# A minibinder on the β-strands of ribosomal protein uL14

The binder covered a patch of β-strands on the large ribosomal subunit protein uL14, where hydrophobic side chains lay among lysine-rich loops.

Target: MSKRGRGGSSGAKFRISLGLPVGAVINCADNTGAKNLYIISVKGIKGQLNRLPAAGVGDMVMATVKKGKPELRKKVHPAVVIRQRKSYRRKDGVFLYFEDNAGVIVNNKGEMKGSAITGPVAKECADLWPRIASNAGSIA

Starting minibinder, 83 residues: MSEVLKRAIELLKKGNVKAFLIQDNSPDPVKEYSPKEALEILKKLGKEYNQLVIDDNGNVKIFDLKELKEYSMDEYIEKFSKQ

The two are predicted to dock like this:
Amino acid sequence: MSKRGRGGSSGAKFRISLGLPVGAVINCADNTGAKNLYIISVKGIKGQLNRLPAAGVGDMVMATVKKGKPELRKKVHPAVVIRQRKSYRRKDGVFLYFEDNAGVIVNNKGEMKGSAITGPVAKECADLWPRIASNAGSIA
Amino acid sequence: MSEVLKRAIELLKKGNVKAFLIQDNSPDPVKEYSPKEALEILKKLGKEYNQLVIDDNGNVKIFDLKELKEYSMDEYIEKFSKQ
């Protein structure tokens, strides 16, 4: 089942619509030299009947680089989704979406490999990932 | 044949997995392959490949084909943090 629409437990993370299935190509918004990221898996998703793995803002994924520096194209990278085009609802009832799908390359501590982010970072991502938030020029 | 490669072949023979190969010296360095295609590539010992990723319904394994090491997703992320 999708995570859409039925958030509501006190103290629980608010559920948002997941816009990025495995196989999606998203922009790389950092300054590592990667131009894009091809999502191959989503961290924390186990195979389930009737469920396709998908990611949304704030999720960590494993991705490869299809365009970018040669050394980045040679291996799989962990990355965090910072923007998604798929609209989603926030707690205050506002629906929003971003103009692109984007992610940034991180390590296991959530520290960015790059030092700068192009474009806004979704608040849902910034709330979960303080090291990404610290590199964000704007948080939407 | 190494035990790491034998384990990768075993997973591919299940047939209900997704497989991705990441190669050197290609304008398109990552490509998804059917398990059967990936088996044929591994059997020929293609040295232009760096990594094989097998997604067994959410149970992801990363095989480093140069160092011949197998990683779970969490182990791989830990390795990445040390580089």

The binder's sheet met target Y38, I40 and T64, while its third helix lay across target M62, V76 and P78. All structures and outcomes here were computed, and none was checked by experiment. Each mutant was made from and compared with the parent sequence, the best design up to that point. Substitutions always refer to the binder.

## The third helix and first strand

The mutant carrying I77M + F80Y outperformed the starting design in predicted binding. Flexible binder M77 traded target K43 for M60 while keeping M62, P78 and N108. Binder Y80 stayed against target P78 and added a hydrogen bond to target H77, and binder S81 gained one to the backbone of target N108. Either substitution may have helped, and both were carried forward.

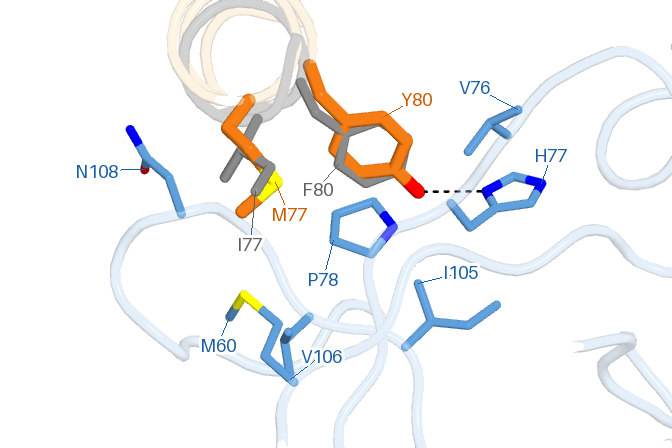
I77M + F80Y near target M60, H77, P78 and N108, with old side chains gray, new ones orange and target residues blue. Throughout, dashed lines are the polar contacts of just the one model drawn; the text goes by what most predictions agree on, which may be fewer bonds.

D74W + M77S brought a large loss in predicted affinity, and the binder could not be placed reliably. Tryptophan could not replace the salt bridge from binder D74 to target K43, and serine was probably too small and polar to cover target M60, M62 and P78.

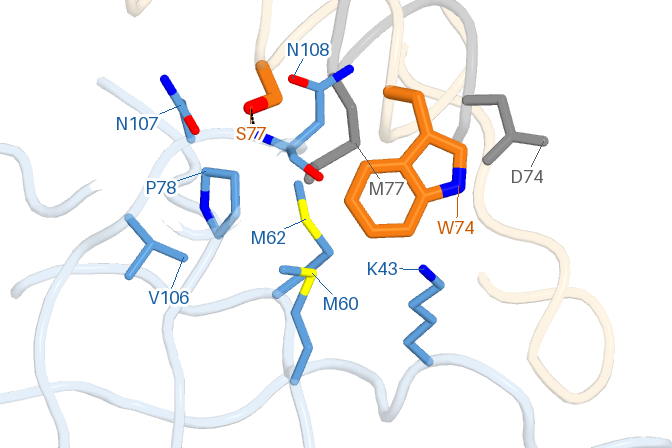
D74W + M77S near target K43, M60, M62 and P78.

I22W + Y80H was a severe setback for modelled binding and left no dependable complex. Tryptophan may have crowded the place of binder I22 against target T64, K74 and V76, while histidine lacked tyrosine's reach beside target H77.

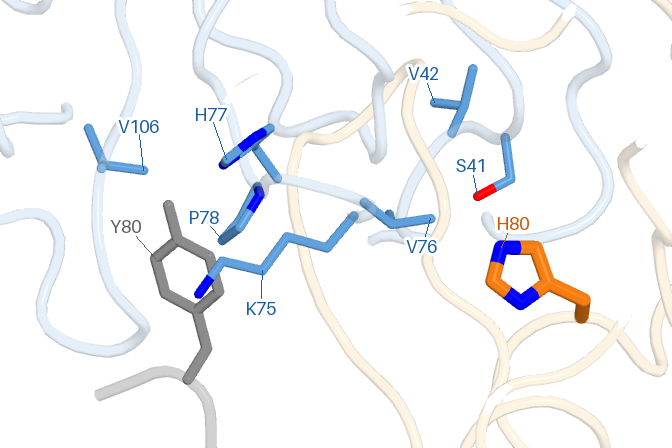
Y80H, overlaid on the parent's pose, near target V76, H77 and P78.

## The sheet and its surroundings

With L39K + G46A, predicted binding went up. Neither position, both in the binder's second helix, touched the target steadily before or after, and binder I22 lost contact with target V76, so the contacts did not explain the gain. Alanine favors helices more than glycine does and may have steadied the fold. Both substitutions joined the parent sequence.

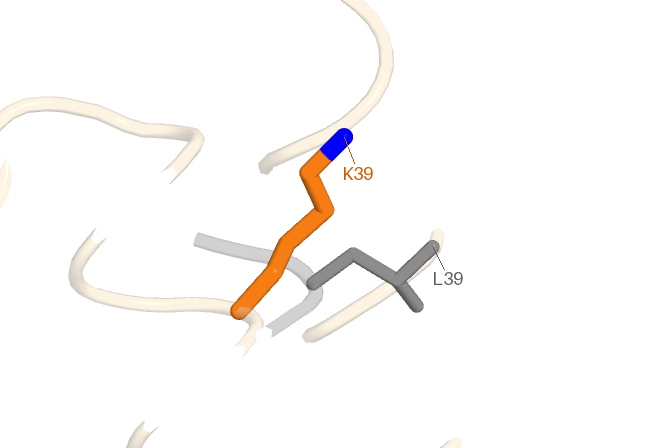
L39K, with no target residue close enough to draw.

The F20Y + E32I mutant underperformed the parent sequence in predicted binding. On the first strand, binder Y20 kept target I40 but lost Y38, while position 32 on the second made no steady contact either way. Binder V30 also lost target Y38 and its backbone hydrogen bond to target K66, suggesting that the sheet had shifted.

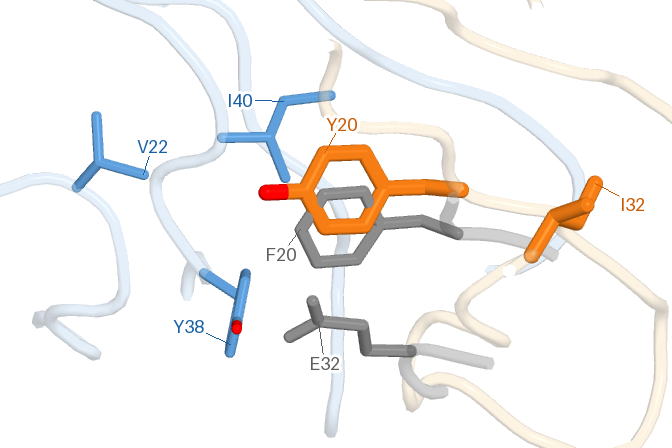
F20Y + E32I near target V22, Y38 and I40.

For D55V + E67S, computed affinity fell sharply. Binder position 55, on the third strand, only grazed target I40 with either side chain, and loop position 67 never made steady contact. Binder S81 lost its bond to the backbone of target N108, but the contacts hardly explained so large a fall.

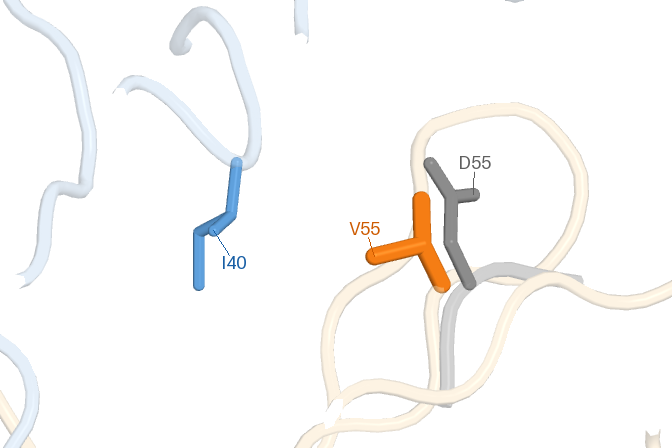
D55V beside target I40.

D24H + N50Q amounted to a heavy loss for predicted binding, with no trustworthy placement. Binder D24, in a loop, had rested against target R73 and K74, and binder N50, on the third strand, against that same lysine. Removing a negative charge beside these basic residues may have hurt, as may lengthening the amide.

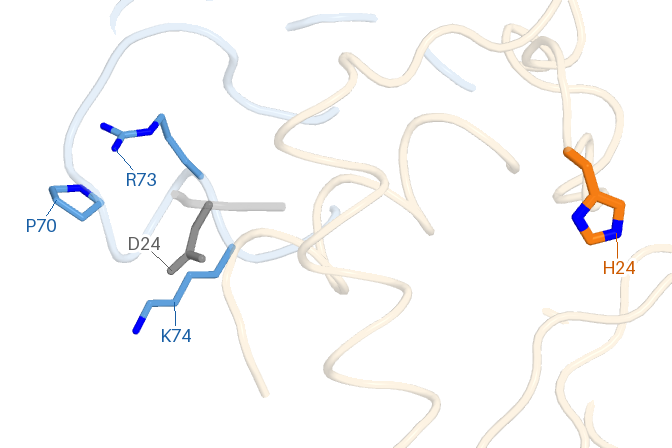
D24H, overlaid on the parent's pose, near target P70, R73 and K74.

Making F20Y + D28L lowered expected binding. Binder Y20 kept both target Y38 and I40, but leucine at loop position 28 gave up the salt bridge to target K66. Binder V30 again lost target Y38 and its backbone bond to K66, so a looser hold on that lysine was a plausible cause.

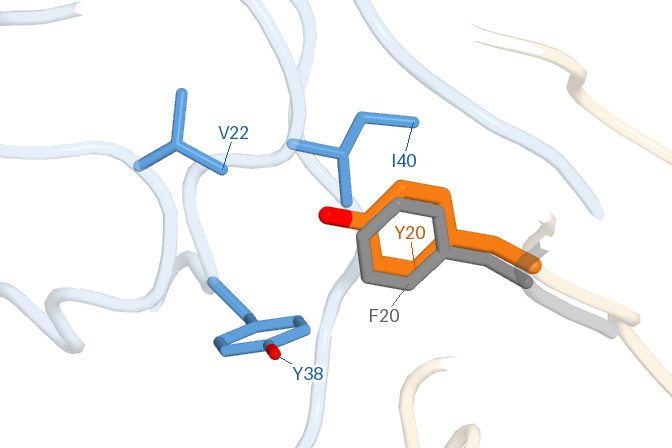
F20Y near target V22, Y38 and I40.

## Helix and sheet around target V76 and K66

The binder with Y76M + Y80V fell far short of the parent sequence in predicted binding, and its position became uncertain. Binder Y76 had covered target M62 and V76 and hydrogen-bonded to the latter's backbone, while binder Y80 had bonded to target H77. Neither replacement offered a ring or a hydroxyl.

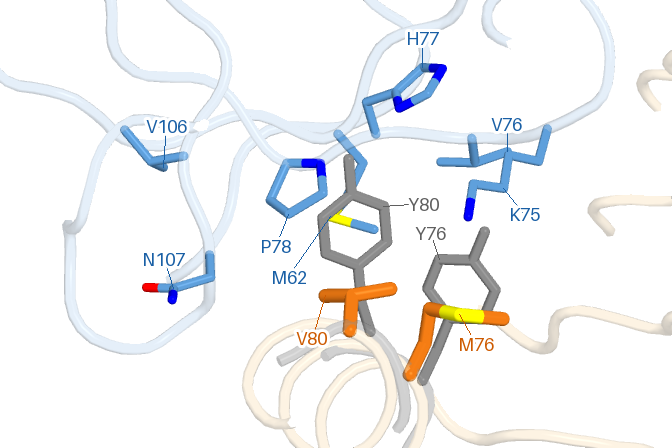
Y76M + Y80V, overlaid on the parent's pose, near target M62, V76, H77 and P78.

I22E + Y80N gave a large drop in modelled affinity and no credible bound arrangement. Glutamate put a charge where binder I22 had lain against target T64 and K74, and asparagine probably could not cover target K75, H77 and P78 as the tyrosine had.

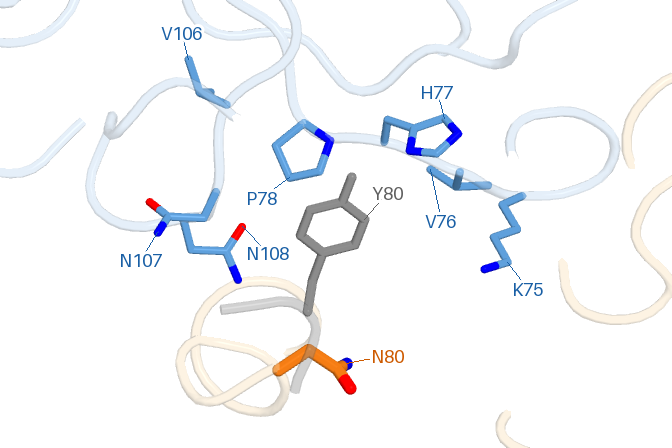
Y80N near target K75, H77, P78 and N107.

F20V + V30R was a loss for predicted binding. The smaller binder V20 reached target I40 but not Y38. Binder R30 merely brushed target Y38, giving up valine's contacts with T64 and K66, and the salt bridge from binder D28 to target K66 disappeared. Arginine may have been too long and too positive beside that lysine.

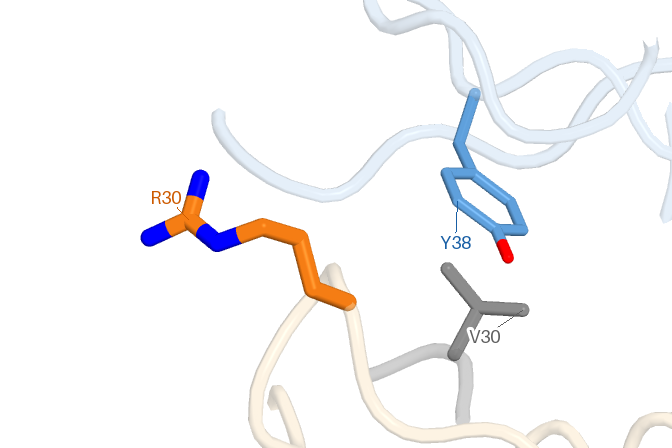
V30R near target Y38, with the parent overlaid on the mutant's pose.

With Q51S + Y80F, expected binding went down steeply, and the complex was left unresolved. Serine was probably too short to copy the hydrogen bond from binder Q51, on the third strand, to the backbone of target V76. Phenylalanine lacked the hydroxyl needed for the bond to target H77.

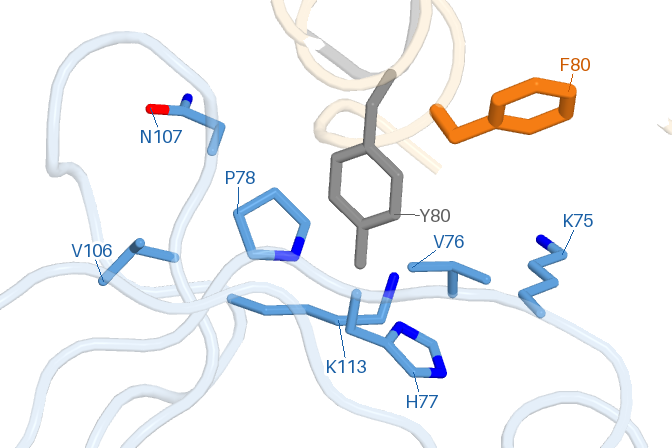
Y80F near target K75, V76, H77 and P78.

The P29D + V30W mutant trailed the parent sequence badly in predicted binding and could not be positioned with confidence. Binder P29 had rested on target K66 and R73, next to the backbone bond made by binder V30. Losing the rigid proline may have loosened that loop, and tryptophan may not have fitted among target Y38, T64 and K66.

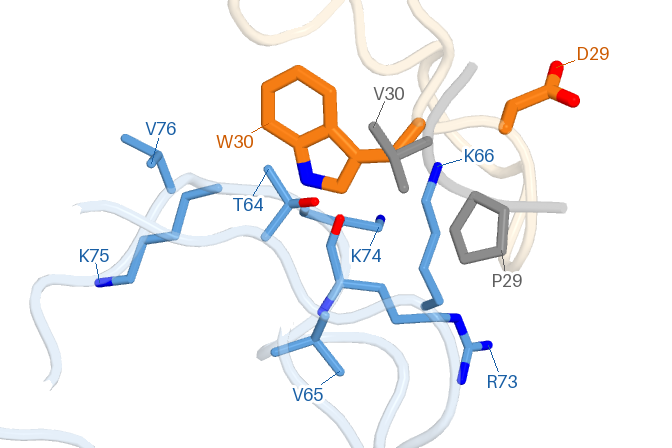
P29D + V30W near target T64, K66 and R73.

## Around target P78 and Y38

M77L + Y80F produced a large loss in computed affinity. Binder L77 kept target K43, M60, M62 and P78 but no longer reached N108. Binder F80 lost target H77 altogether, and binder S81 lost its bond to the backbone of target N108. Hydrophobic coverage alone seemed insufficient here.

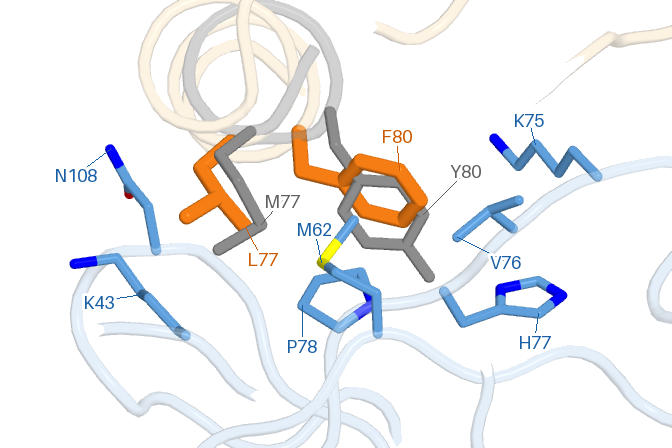
M77L + Y80F near target K43, M62, H77 and P78.

M77I + Y80F, which restored two starting residues, was a major loss for predicted binding. Branched binder I77 no longer touched target M60, and binder F80 lay against target H77 without a hydrogen bond. This supported the value of the methionine and tyrosine as a pair without separating their contributions.

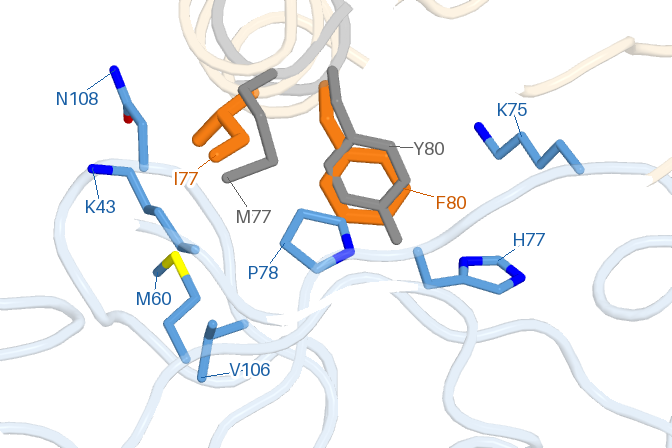
M77I + Y80F near target M60, H77, P78 and N108.

Making Y80L + S81D sent modelled binding sharply down. Binder L80 retained target K75 and P78 but lost H77 and N107. Binder D81 kept both of serine's hydrogen bonds to target N108, so the missing tyrosine was the likelier cause, although the new charge could have contributed.

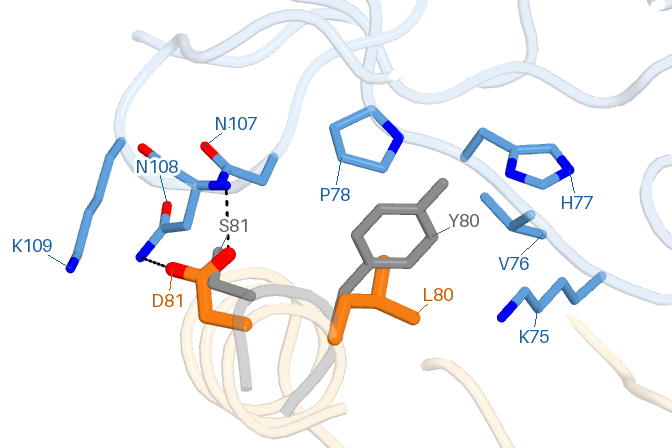
Y80L + S81D near target H77, P78, N107 and N108.

The mutant carrying F20Y + K79Y outperformed the parent sequence in predicted binding. Binder Y20 covered target Y38 and I40 as phenylalanine had, and position 79, in the third helix, made no steady contact either way. Binder N57 regained a backbone hydrogen bond with target G47, while binder D74 lost its salt bridge to target K43. These contacts did not clearly explain the gain, and F20Y had appeared in two poorer mutants, so its partner substitution probably mattered. Both substitutions were kept.

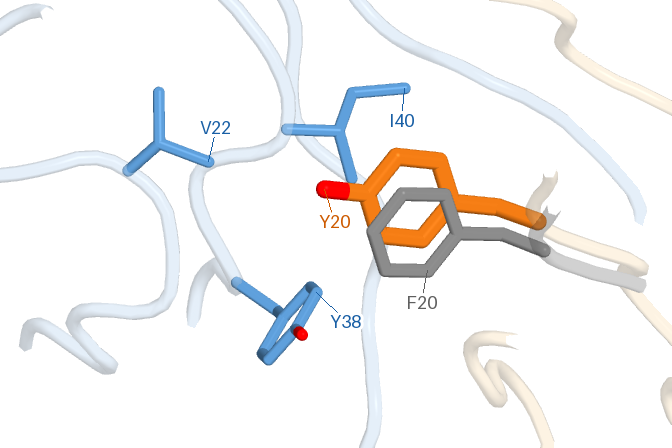
F20Y near target V22, Y38 and I40.

## The whole interface

The best design carried F20Y + L39K + G46A + I77M + K79Y + F80Y. It was predicted to bind far better than the starting minibinder, with a confidently modelled interface.

Final minibinder: MSEVLKRAIELLKKGNVKAYLIQDNSPDPVKEYSPKEAKEILKKLAKEYNQLVIDDNGNVKIFDLKELKEYSMDEYMEYYSKQ

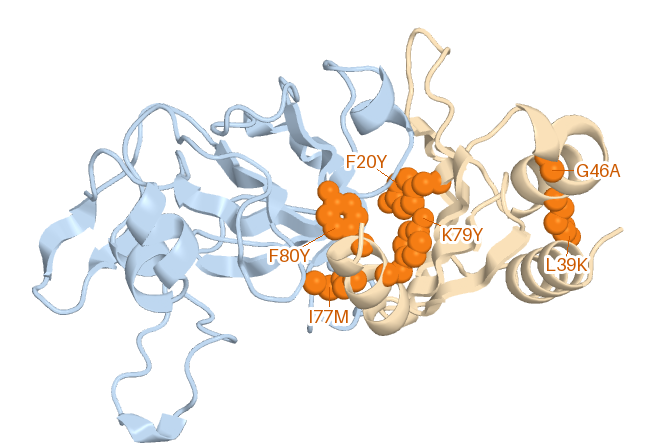
The final complex, with the target pale blue, the binder pale orange and side chains that differ from the start as orange spheres.

Every mutant changed two residues, so preferences at single positions remained inferences. On the binder's third helix, the predictions favored long, flexible M77 over target M60, M62 and P78, together with Y76 and Y80, which combined ring packing with hydrogen bonds to target V76 and H77. Small, polar binder S81 bonded to target N108. Every mutant that replaced binder Y80 fared far worse, even with phenylalanine.

On the binder's sheet, the predictions favored an aromatic ring at position 20 against target Y38 and I40, compact hydrophobic residues at 22 and 30, and the amides N50 and Q51 along target K74 to V76. In the nearby loop, acidic binder D24 and D28 complemented target R73, K74 and K66. They disfavored bulky or charged side chains at binder positions 22 and 30, short or branched ones at 77, and loss of the loop aspartates or either anchoring tyrosine.